Changing a nanobody against a Devosia metal-sulfur cluster assembly factor

The target is a metal-sulfur cluster assembly factor from Devosia, or possibly one domain of it. Its site is a helix rich in acidic residues, together with the loop and strand that follow.

Target sequence: MTFEPSIAPSLQPSLARVLDPEIGINIVDLGLVYLAQERDRHIDVQMTLTSRACPMGRLVIEEVRDQVASDFPAAVTVNIELVWDPPWNPDFINDAGRRALGRQPKGNS

Starting nanobody sequence: EVQLVESGGGLVQTGDSLRLSCAASGSISDSDSMAWFRQAPGKQRELVARVRSPIRIRYADFAKVRFTISRDTAKQTVYLQMSSLRPEDTAVYYCAVMQGNKFYWGQGTQVTVSS

Co-folded model of the target and the binder:
């Protein structure tokens, strides 16, 4: 199965400012964002976490919402939906994410 | 429904300090983010600072050194302490709260910094 997220170019820089608190790499490069779109000033993001057991999940969702809202003050709504299908997989990490992991000590998958 | 009222704006001189306050009516929880934005004439509205809890604060780069955001949850009030003000800080300052997926905005308070 090929990982093909759908992220509007206008939203990508805002989402890329949010780091996963355990890995320290942004959520776009980690392949955690599955969908990000804006229509008529309504922003919708579908994203996941590296596991269902992640204790930092609420903080990540809140930070994504806050960051997007900060960068898009004209938005009427900012909706961040946590999804679990497909389950996140290290193969979803893009080239920039893999390079960032290469700068870290071993075992960062 | 949340309503926001800003206060504390005014005309000050370069180098002065000023404290903005924003009081919210209606119910706000500690899970709601509150923020200050500003808009200078002819420019887009931009974040100054946001706060969700004492340890979850973010500043725009221009604000990191000179401005401090704080929140009194019991009073449902957010503050912006501005120091070392410059003419470039002249703008209408807006309070905002993000409750759920919706924004609520105040009417704004004018800050004018003279040379």
């Amino acid at each position: 199965m090929t990982f093909e997220p759908s992220i509007a170019p206008s939203l990508q820089p805002s989402l890329a400012r949010v780091l996963d608190p355990e890995i320290g790499i942004n959520i776009v490069d980690l392949g955690l964002v599955y969908l990000a779109q804006e229509r008529d000033r309504h922003i919708d993001v579908q994203m996941t976490l590296t596991s269902r057991a992640c204790p930092m999940g609420r903080l990540v969702i809140e930070e994504v919402r806050d960051q997007v809202a900060s960068d898009f003050p004209a938005a009427v709504t900012v909706n961040i939906e946590l999804v679990w299908d497909p389950p996140w997989n290290p193969d979803f990490i893009n080239d920039a994410g893999r390079r960032a992991l290469g700068r870290q000590p071993k075992g960062n998958s | 429904e949340v309503q926001l009222v800003e206060s504390g704006g005014g005309l000050v001189q370069t180098g002065d300090s000023l404290r903005l306050s924003c009081a919210a009516s209606g119910s706000i929880s500690d899970s709601d983010s509150m923020a200050w934005f500003r808009q200078a004439p002819g420019k887009q509205r931009e974040l100054v600072a946001r706060v969700r809890s004492p340890i979850r604060i973010r500043y725009a780069d221009f604000a990191k050194v000179r401005f401090t955001i704080s929140r009194d949850t019991a009073k449902q009030t957010v503050y912006l302490q501005m120091s070392s003000l410059r003419p470039e800080d002249t703008a209408v300052y807006y309070c905002a709260v993000m409750q759920g997926n919706k924004f609520y905005w105040g009417q704004g308070t004018q800050v004018t910094v003279s040379s």

Every structure and binding outcome here comes from prediction, and none has been measured. Residues are numbered sequentially along each chain, with no antibody numbering scheme.

At the start, the binder's CDR2 arginines R50, R52, R56 and R58 face the target's acidic E62, E63 and D66. Binder CDR3 residues M98, N101 and F103 reach across the helix, loop and strand, while framework residues F37, L47 and W105 cover target S70 and P73. Each variant is built from the best design so far, and its changes carry forward only if it improves on that design.

1. Should we worry that G100->R might wreck binding? Result: Yes, binding is predicted to worsen greatly. This CDR3 glycine only grazes target R65, and the variant has no reliable bound model. Arginine adds bulk, restricts the backbone and brings positive charge toward R65, any of which could be responsible.

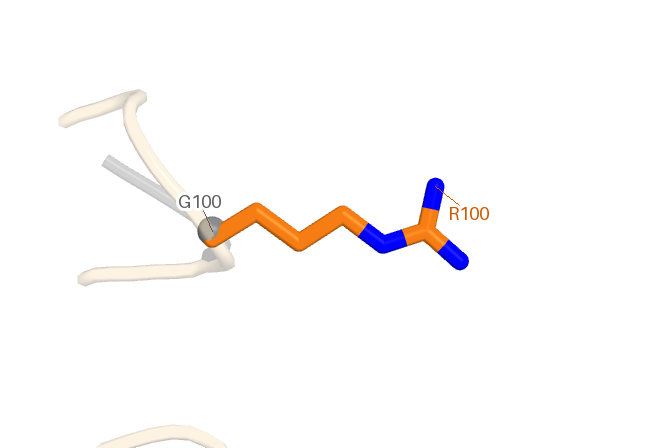
G100->R laid onto the earlier design's pose, with the old residue gray and the new orange; target residues, otherwise blue, are too distant to be drawn. Here and below, any dashes link polar atoms that lie close in one sampled model; the discussion ignores those that don't recur across predictions.

2. With S33->R, R52->N and R58->N, would the binder hold the target more firmly? Result: No, it is predicted to hold far less firmly. Beforehand, CDR1 residue S33 brushes target D66, while binder R52 and R58 form salt bridges with target D66 and E63, respectively. The variant cannot be placed with confidence. Neutral asparagines cannot keep those bridges, though the three effects are not separated here.

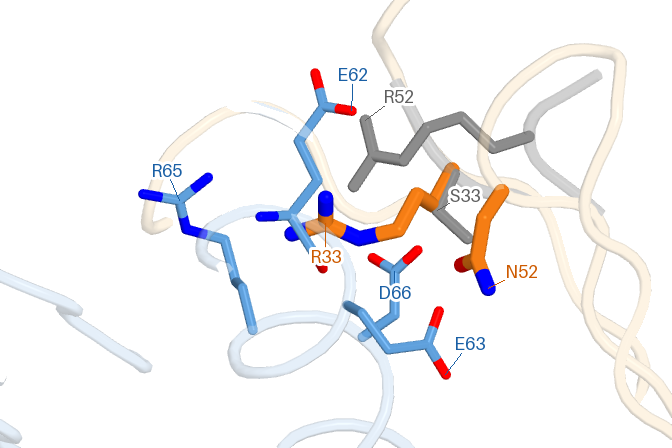
R52->N and S33->R laid onto the earlier pose, beside target E62, E63, R65 and D66.

3. Put plainly, does R56->K help or harm binding? Result: It harms predicted binding severely. Binder R56 rests against target L59 and pairs with E62, whereas the lysine variant yields no trustworthy arrangement. The charge is unchanged, so arginine's reach or broad, flat tip may matter in this particular design.

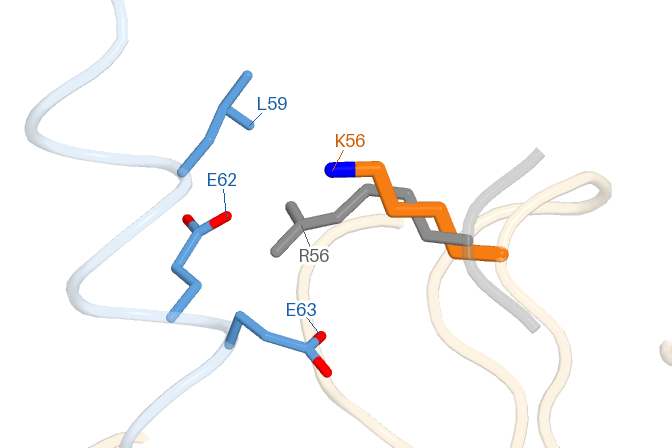
R56->K beside target L59, E62 and E63.

4. Do S33->Y, K102->R and F103->Y undermine what the binder already does well? Result: Yes, predicted binding weakens. Binder Y33 presses on target D66, which serine only brushed. In CDR3, R102 keeps a faint touch on target V76 but not T77, and Y103 retains packing on target A69 and P73 while adding hydrogen bonds to the backbone of A69 and S70. These contacts do not explain the decline or single out a cause.

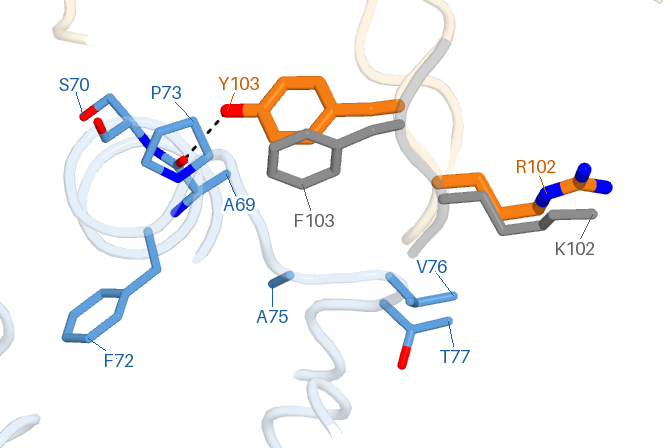
F103->Y and K102->R near target A69, S70, P73, V76 and T77.

5. Should the R52->Y variant be considered a downgrade? Result: Yes, a large predicted downgrade. Binder R52 lies against target E62 and bridges to D66, despite the like charge of target R65 nearby. With tyrosine, no dependable complex emerges. A neutral ring is probably a poor substitute for a positive charge between two acids.

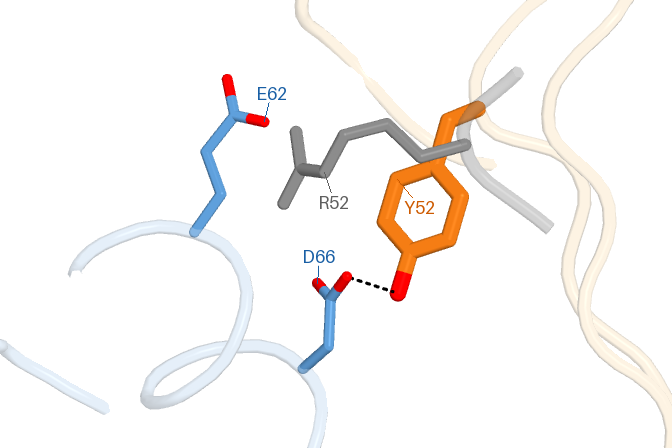
R52->Y beside target E62 and D66.

6. Does R58->N alone push the binder's affinity up or down? Result: Sharply down, by prediction. Binder R58 forms a salt bridge with target E63, and the variant's placement is uncertain. Asparagine is both shorter and uncharged, so length, charge or both may be needed here.

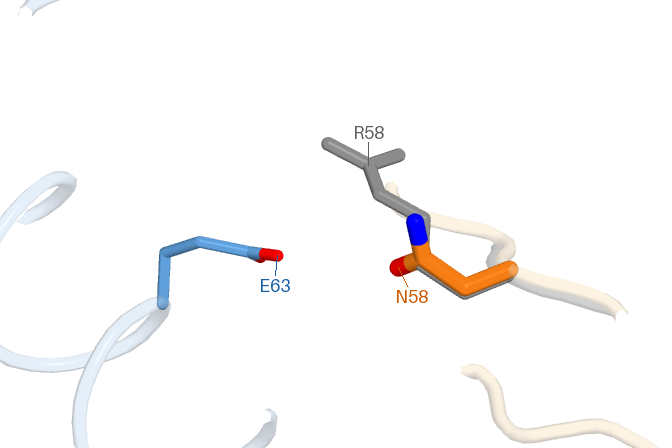
Binder R58->N beside target E63.

7. Is there reason to fear that F103->Y alone will spoil binding? Result: No, it is predicted to enhance binding greatly, and this becomes the best design so far. Binder F103 packs against target A69 and P73, while Y103 keeps only A69, so the contacts leave the gain unexplained. The decline in variant 4 now appears to involve S33->Y, K102->R or both.

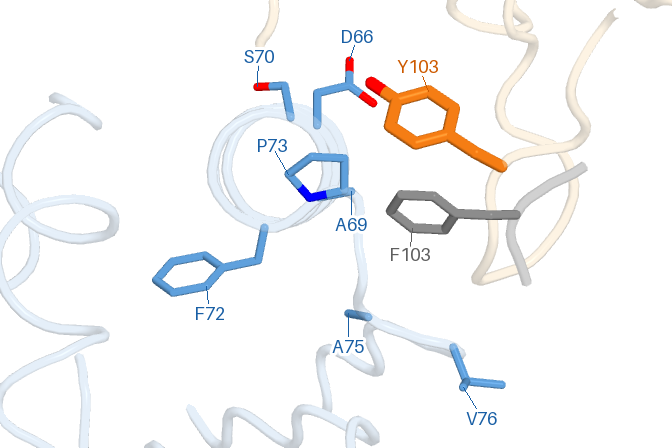
F103->Y among target residues including A69, S70 and P73.

8. Would N101->G give the binder a firmer hold? Result: No, the predicted hold is less firm. Glycine preserves this CDR3 position's backbone hydrogen bond to the backbone of target V78 but gives up packing on T77. Binder M98 and Y103 gain contact with target A69 and S70, respectively, which apparently does not make up for the missing side chain or a looser loop.

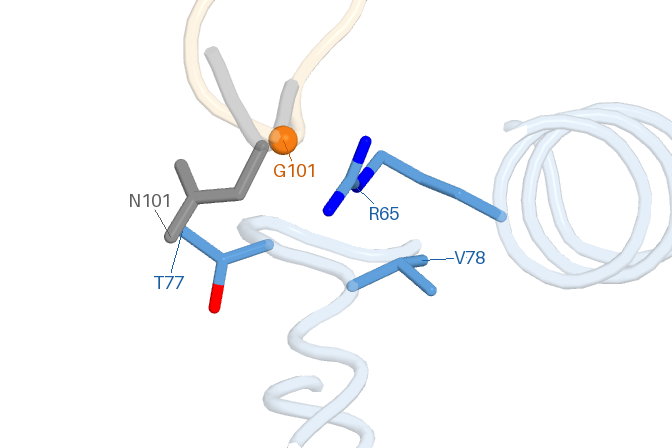
N101->G beside target R65, T77 and V78.

9. Does N101->S help binding or harm it? Result: Neither, really, as predicted binding is about the same and N101 stays. Serine also keeps the bond to target V78 and loses the packing on T77. That suggests glycine's cost comes more from its flexibility than from the lost packing.

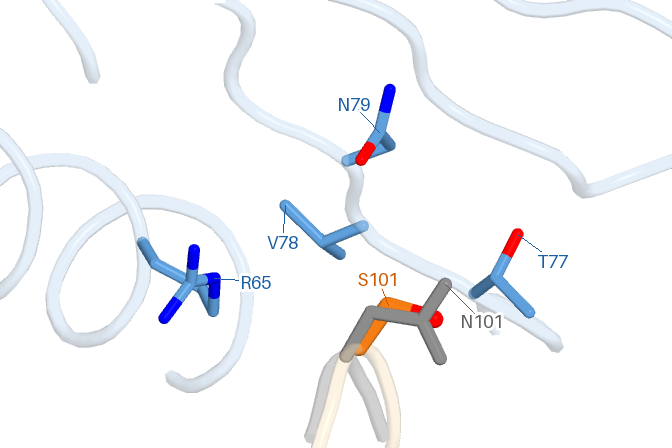
N101->S beside target R65, T77, V78 and N79.

10. Do R52->K, R56->K and Y103->K undermine the best design so far? Result: No, the variant is predicted to keep pace, without replacing it. Binder K52 preserves salt bridges to target E62 and D66, while K56 loses the bridge to E62. Where tyrosine met only target A69, K103 also rests on P73 and hydrogen bonds to the backbone of A69, F72 and A75. Among other shifts, binder R50 loses its bridge to target D66, so gains and losses may cancel.

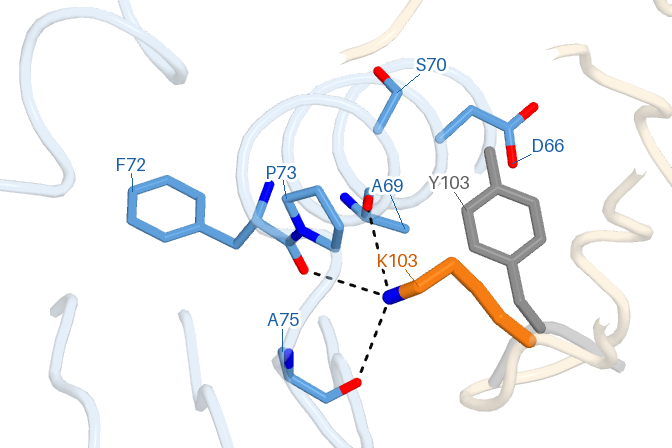
Y103->K near target A69, F72, P73 and A75.

11. Is R50->I a step down from the best design so far? Result: Yes, a steep one in the prediction. Binder R50 forms salt bridges with target E63 and D66 and hydrogen bonds with Q67 and S70. Isoleucine's hydrocarbon side chain can supply none of these, which probably explains why no convincing complex is found.

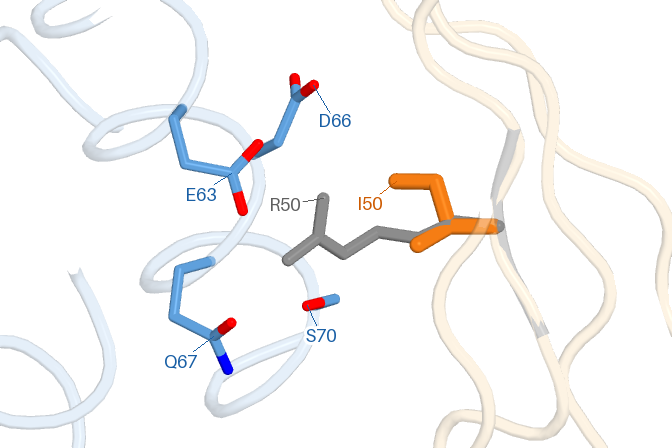
R50->I laid onto the earlier pose, beside target E63, D66, Q67 and S70.

12. Which way does S33->V move affinity? Result: Predicted affinity goes far down. Both residues only skim target D66, but the binder loses contacts elsewhere: R52 packing on target E62, M98 packing on target R65, and the N101 backbone bond to target V78. A branched, nonpolar side chain here may nudge the binder out of alignment.

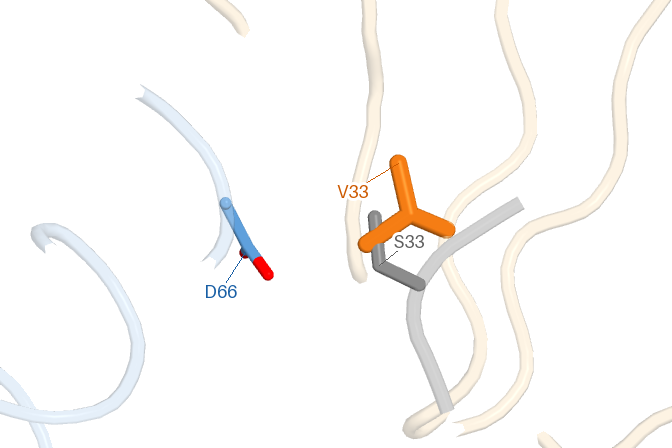
S33->V beside target D66.

13. Should we worry about combining P54->E, R58->K and Y103->T? Result: No, predicted binding improves, and all three changes carry forward. CDR2 position 54 has no lasting target contact before or after. Binder K58 trades the bridge to target E63 for a hydrogen bond to Q67, and T103 only grazes target A69. Binder M98 shifts from target R65 onto D66, A69 and S70, perhaps using room freed by the smaller threonine, though no single change can take the credit.

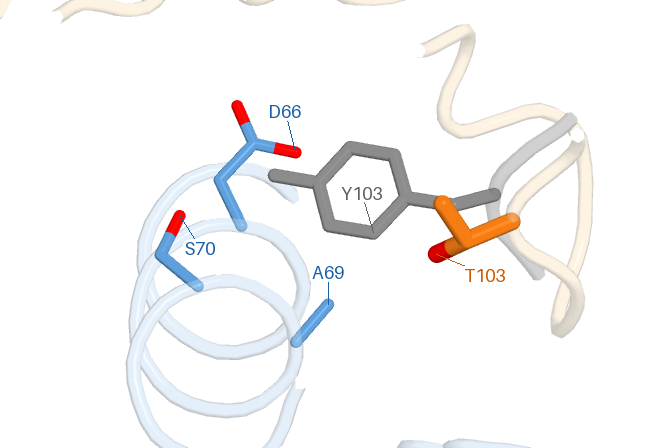
Y103->T beside target D66, A69 and S70.

14. With K58->R, M98->R and G100->L, would the binder grip more firmly? Result: No, less firmly in the model. Binder R58 regains the bridge to target E63 in place of the bond to Q67. Binder R98 keeps methionine's contact with target A69 but not D66 or S70, and L100 loses glycine's backbone hydrogen bond to target R65. The CDR3 losses are a plausible cause.

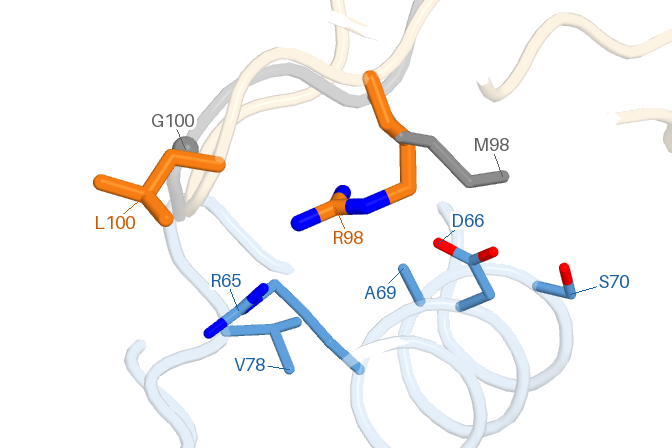
M98->R and G100->L beside target R65, D66, A69, S70 and V78.

15. In the present design, does R56->K help or harm? Result: Neither, by prediction, so R56 stays. Arginine pairs with target E62 but sits near the target's own positive R58, whereas lysine makes no persistent contact. Binder S31, S33 and R52 gain polar contacts with target R65, D66 and E63, respectively, which may compensate. The contrast with variant 3 shows how much a change depends on its background.

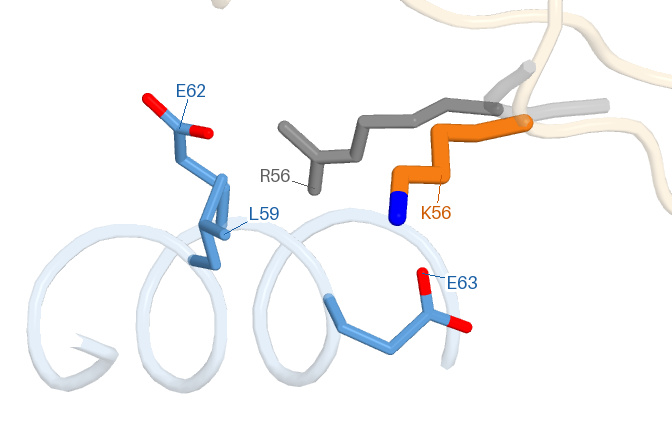
R56->K with target L59, E62 and E63.

16. Does K58->R alone undercut the best design so far? Result: No, predicted binding keeps pace, and K58 is retained. The hydrogen bond to target Q67 gives way to glancing contacts with target R17, E63 and Q67. Either long, positive residue seems acceptable, which points to the CDR3 changes as the trouble in variant 14.

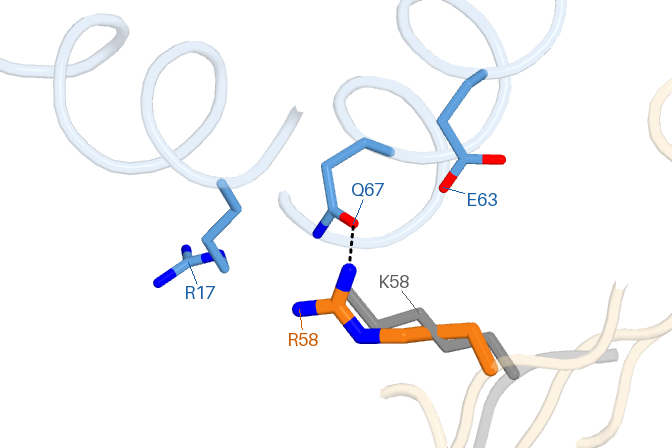
Binder K58->R beside target R17, E63 and Q67.

17. Should the variant with S53->T, N101->G and K102->E count as a downgrade? Result: Yes, a predicted downgrade. CDR2 position 53 makes no stable target contact either way. Binder G101 keeps the backbone bond to target V78 but loses packing on T77 and N79, and E102 only brushes target V76 and T77, where lysine rested against T77. A looser hold on the strand would fit variant 8, though glycine's share is not isolated.

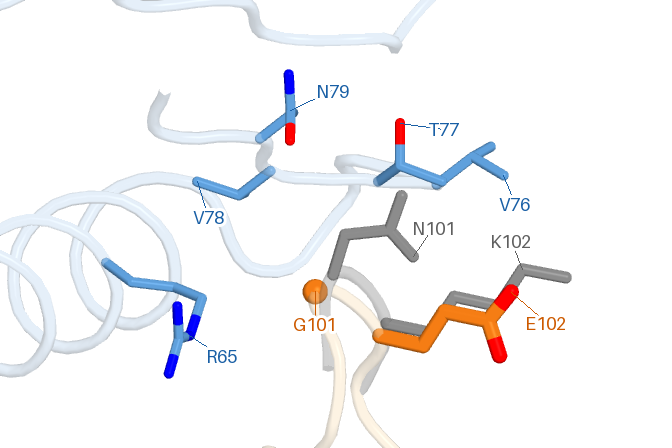
N101->G and K102->E beside target R65, V76, T77, V78 and N79.

18. Does R52->I send affinity up or down? Result: Far down, according to the prediction. Isoleucine still lies against target E62 but cannot form arginine's bridges to E62 and D66. The framework contacts shift, and binder R50 loses its bridge to target E63. Alongside the tyrosine and lysine variants, this suggests that position 52 needs positive charge.

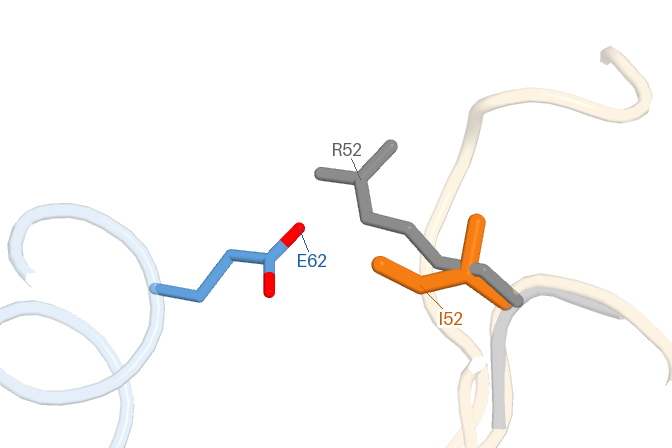
R52->I beside target E62, with the old binder laid onto the new pose.

19. Might R50->Y, R52->L and G100->F wreck binding? Result: Yes, it is predicted to worsen greatly. Binder R50 and R52 had bridged the target's acids, and G100 had bonded through its backbone to target R65. The variant has no credible bound arrangement. Losing both charges is a likely cause, although the bulky phenylalanine may contribute.

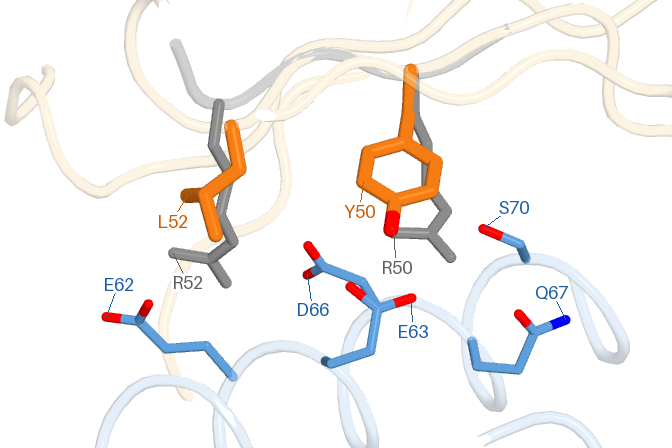
R50->Y and R52->L laid onto the earlier pose, beside target E62, E63, D66, Q67 and S70.

The best design overall is variant 13, which is predicted to bind far better than the start and has a confidently modelled interface. It carries P54->E, R58->K and F103->T, the last reached by way of tyrosine.

Final sequence: EVQLVESGGGLVQTGDSLRLSCAASGSISDSDSMAWFRQAPGKQRELVARVRSEIRIKYADFAKVRFTISRDTAKQTVYLQMSSLRPEDTAVYYCAVMQGNKTYWGQGTQVTVSS

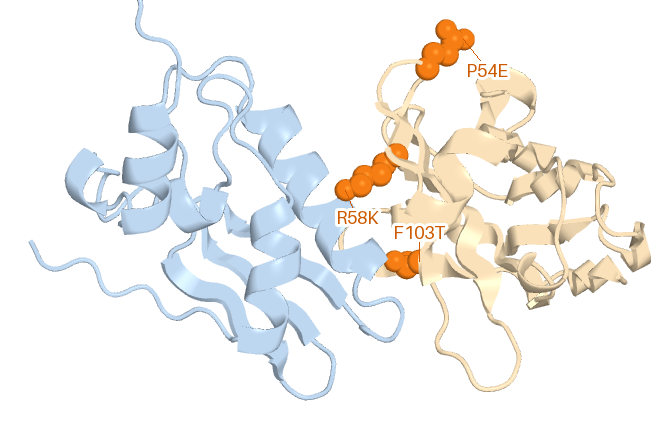
The final complex, with the target pale blue, the binder pale orange and side chains that differ from the start as orange spheres.

Above all, the predictions favor positive CDR2 side chains facing target E62, E63 and D66. Binder R50 and R52 appear to carry the interface, and every neutral replacement tried there fares far worse. Lysine is tolerated at binder position 52 in one combination, position 58 accepts lysine or arginine but not asparagine, and position 56 accepts lysine only in some backgrounds.

In CDR3, they favor M98 against the helix, glycine at 100, and asparagine or serine at 101 pairing with the backbone of target V78. Position 103 is more permissive, with tyrosine beating phenylalanine and with threonine or lysine workable alongside other changes. Framework residues F37, L47 and W105 supply nonpolar cover for target S70 and P73, though none is varied here.

The predictions argue against removing the CDR2 positive charges, placing valine at binder position 33, adding bulk at 100 or putting glycine at 101. They favor keeping the binder's S33 and G100 small, even though both make only faint contact with the target at the start.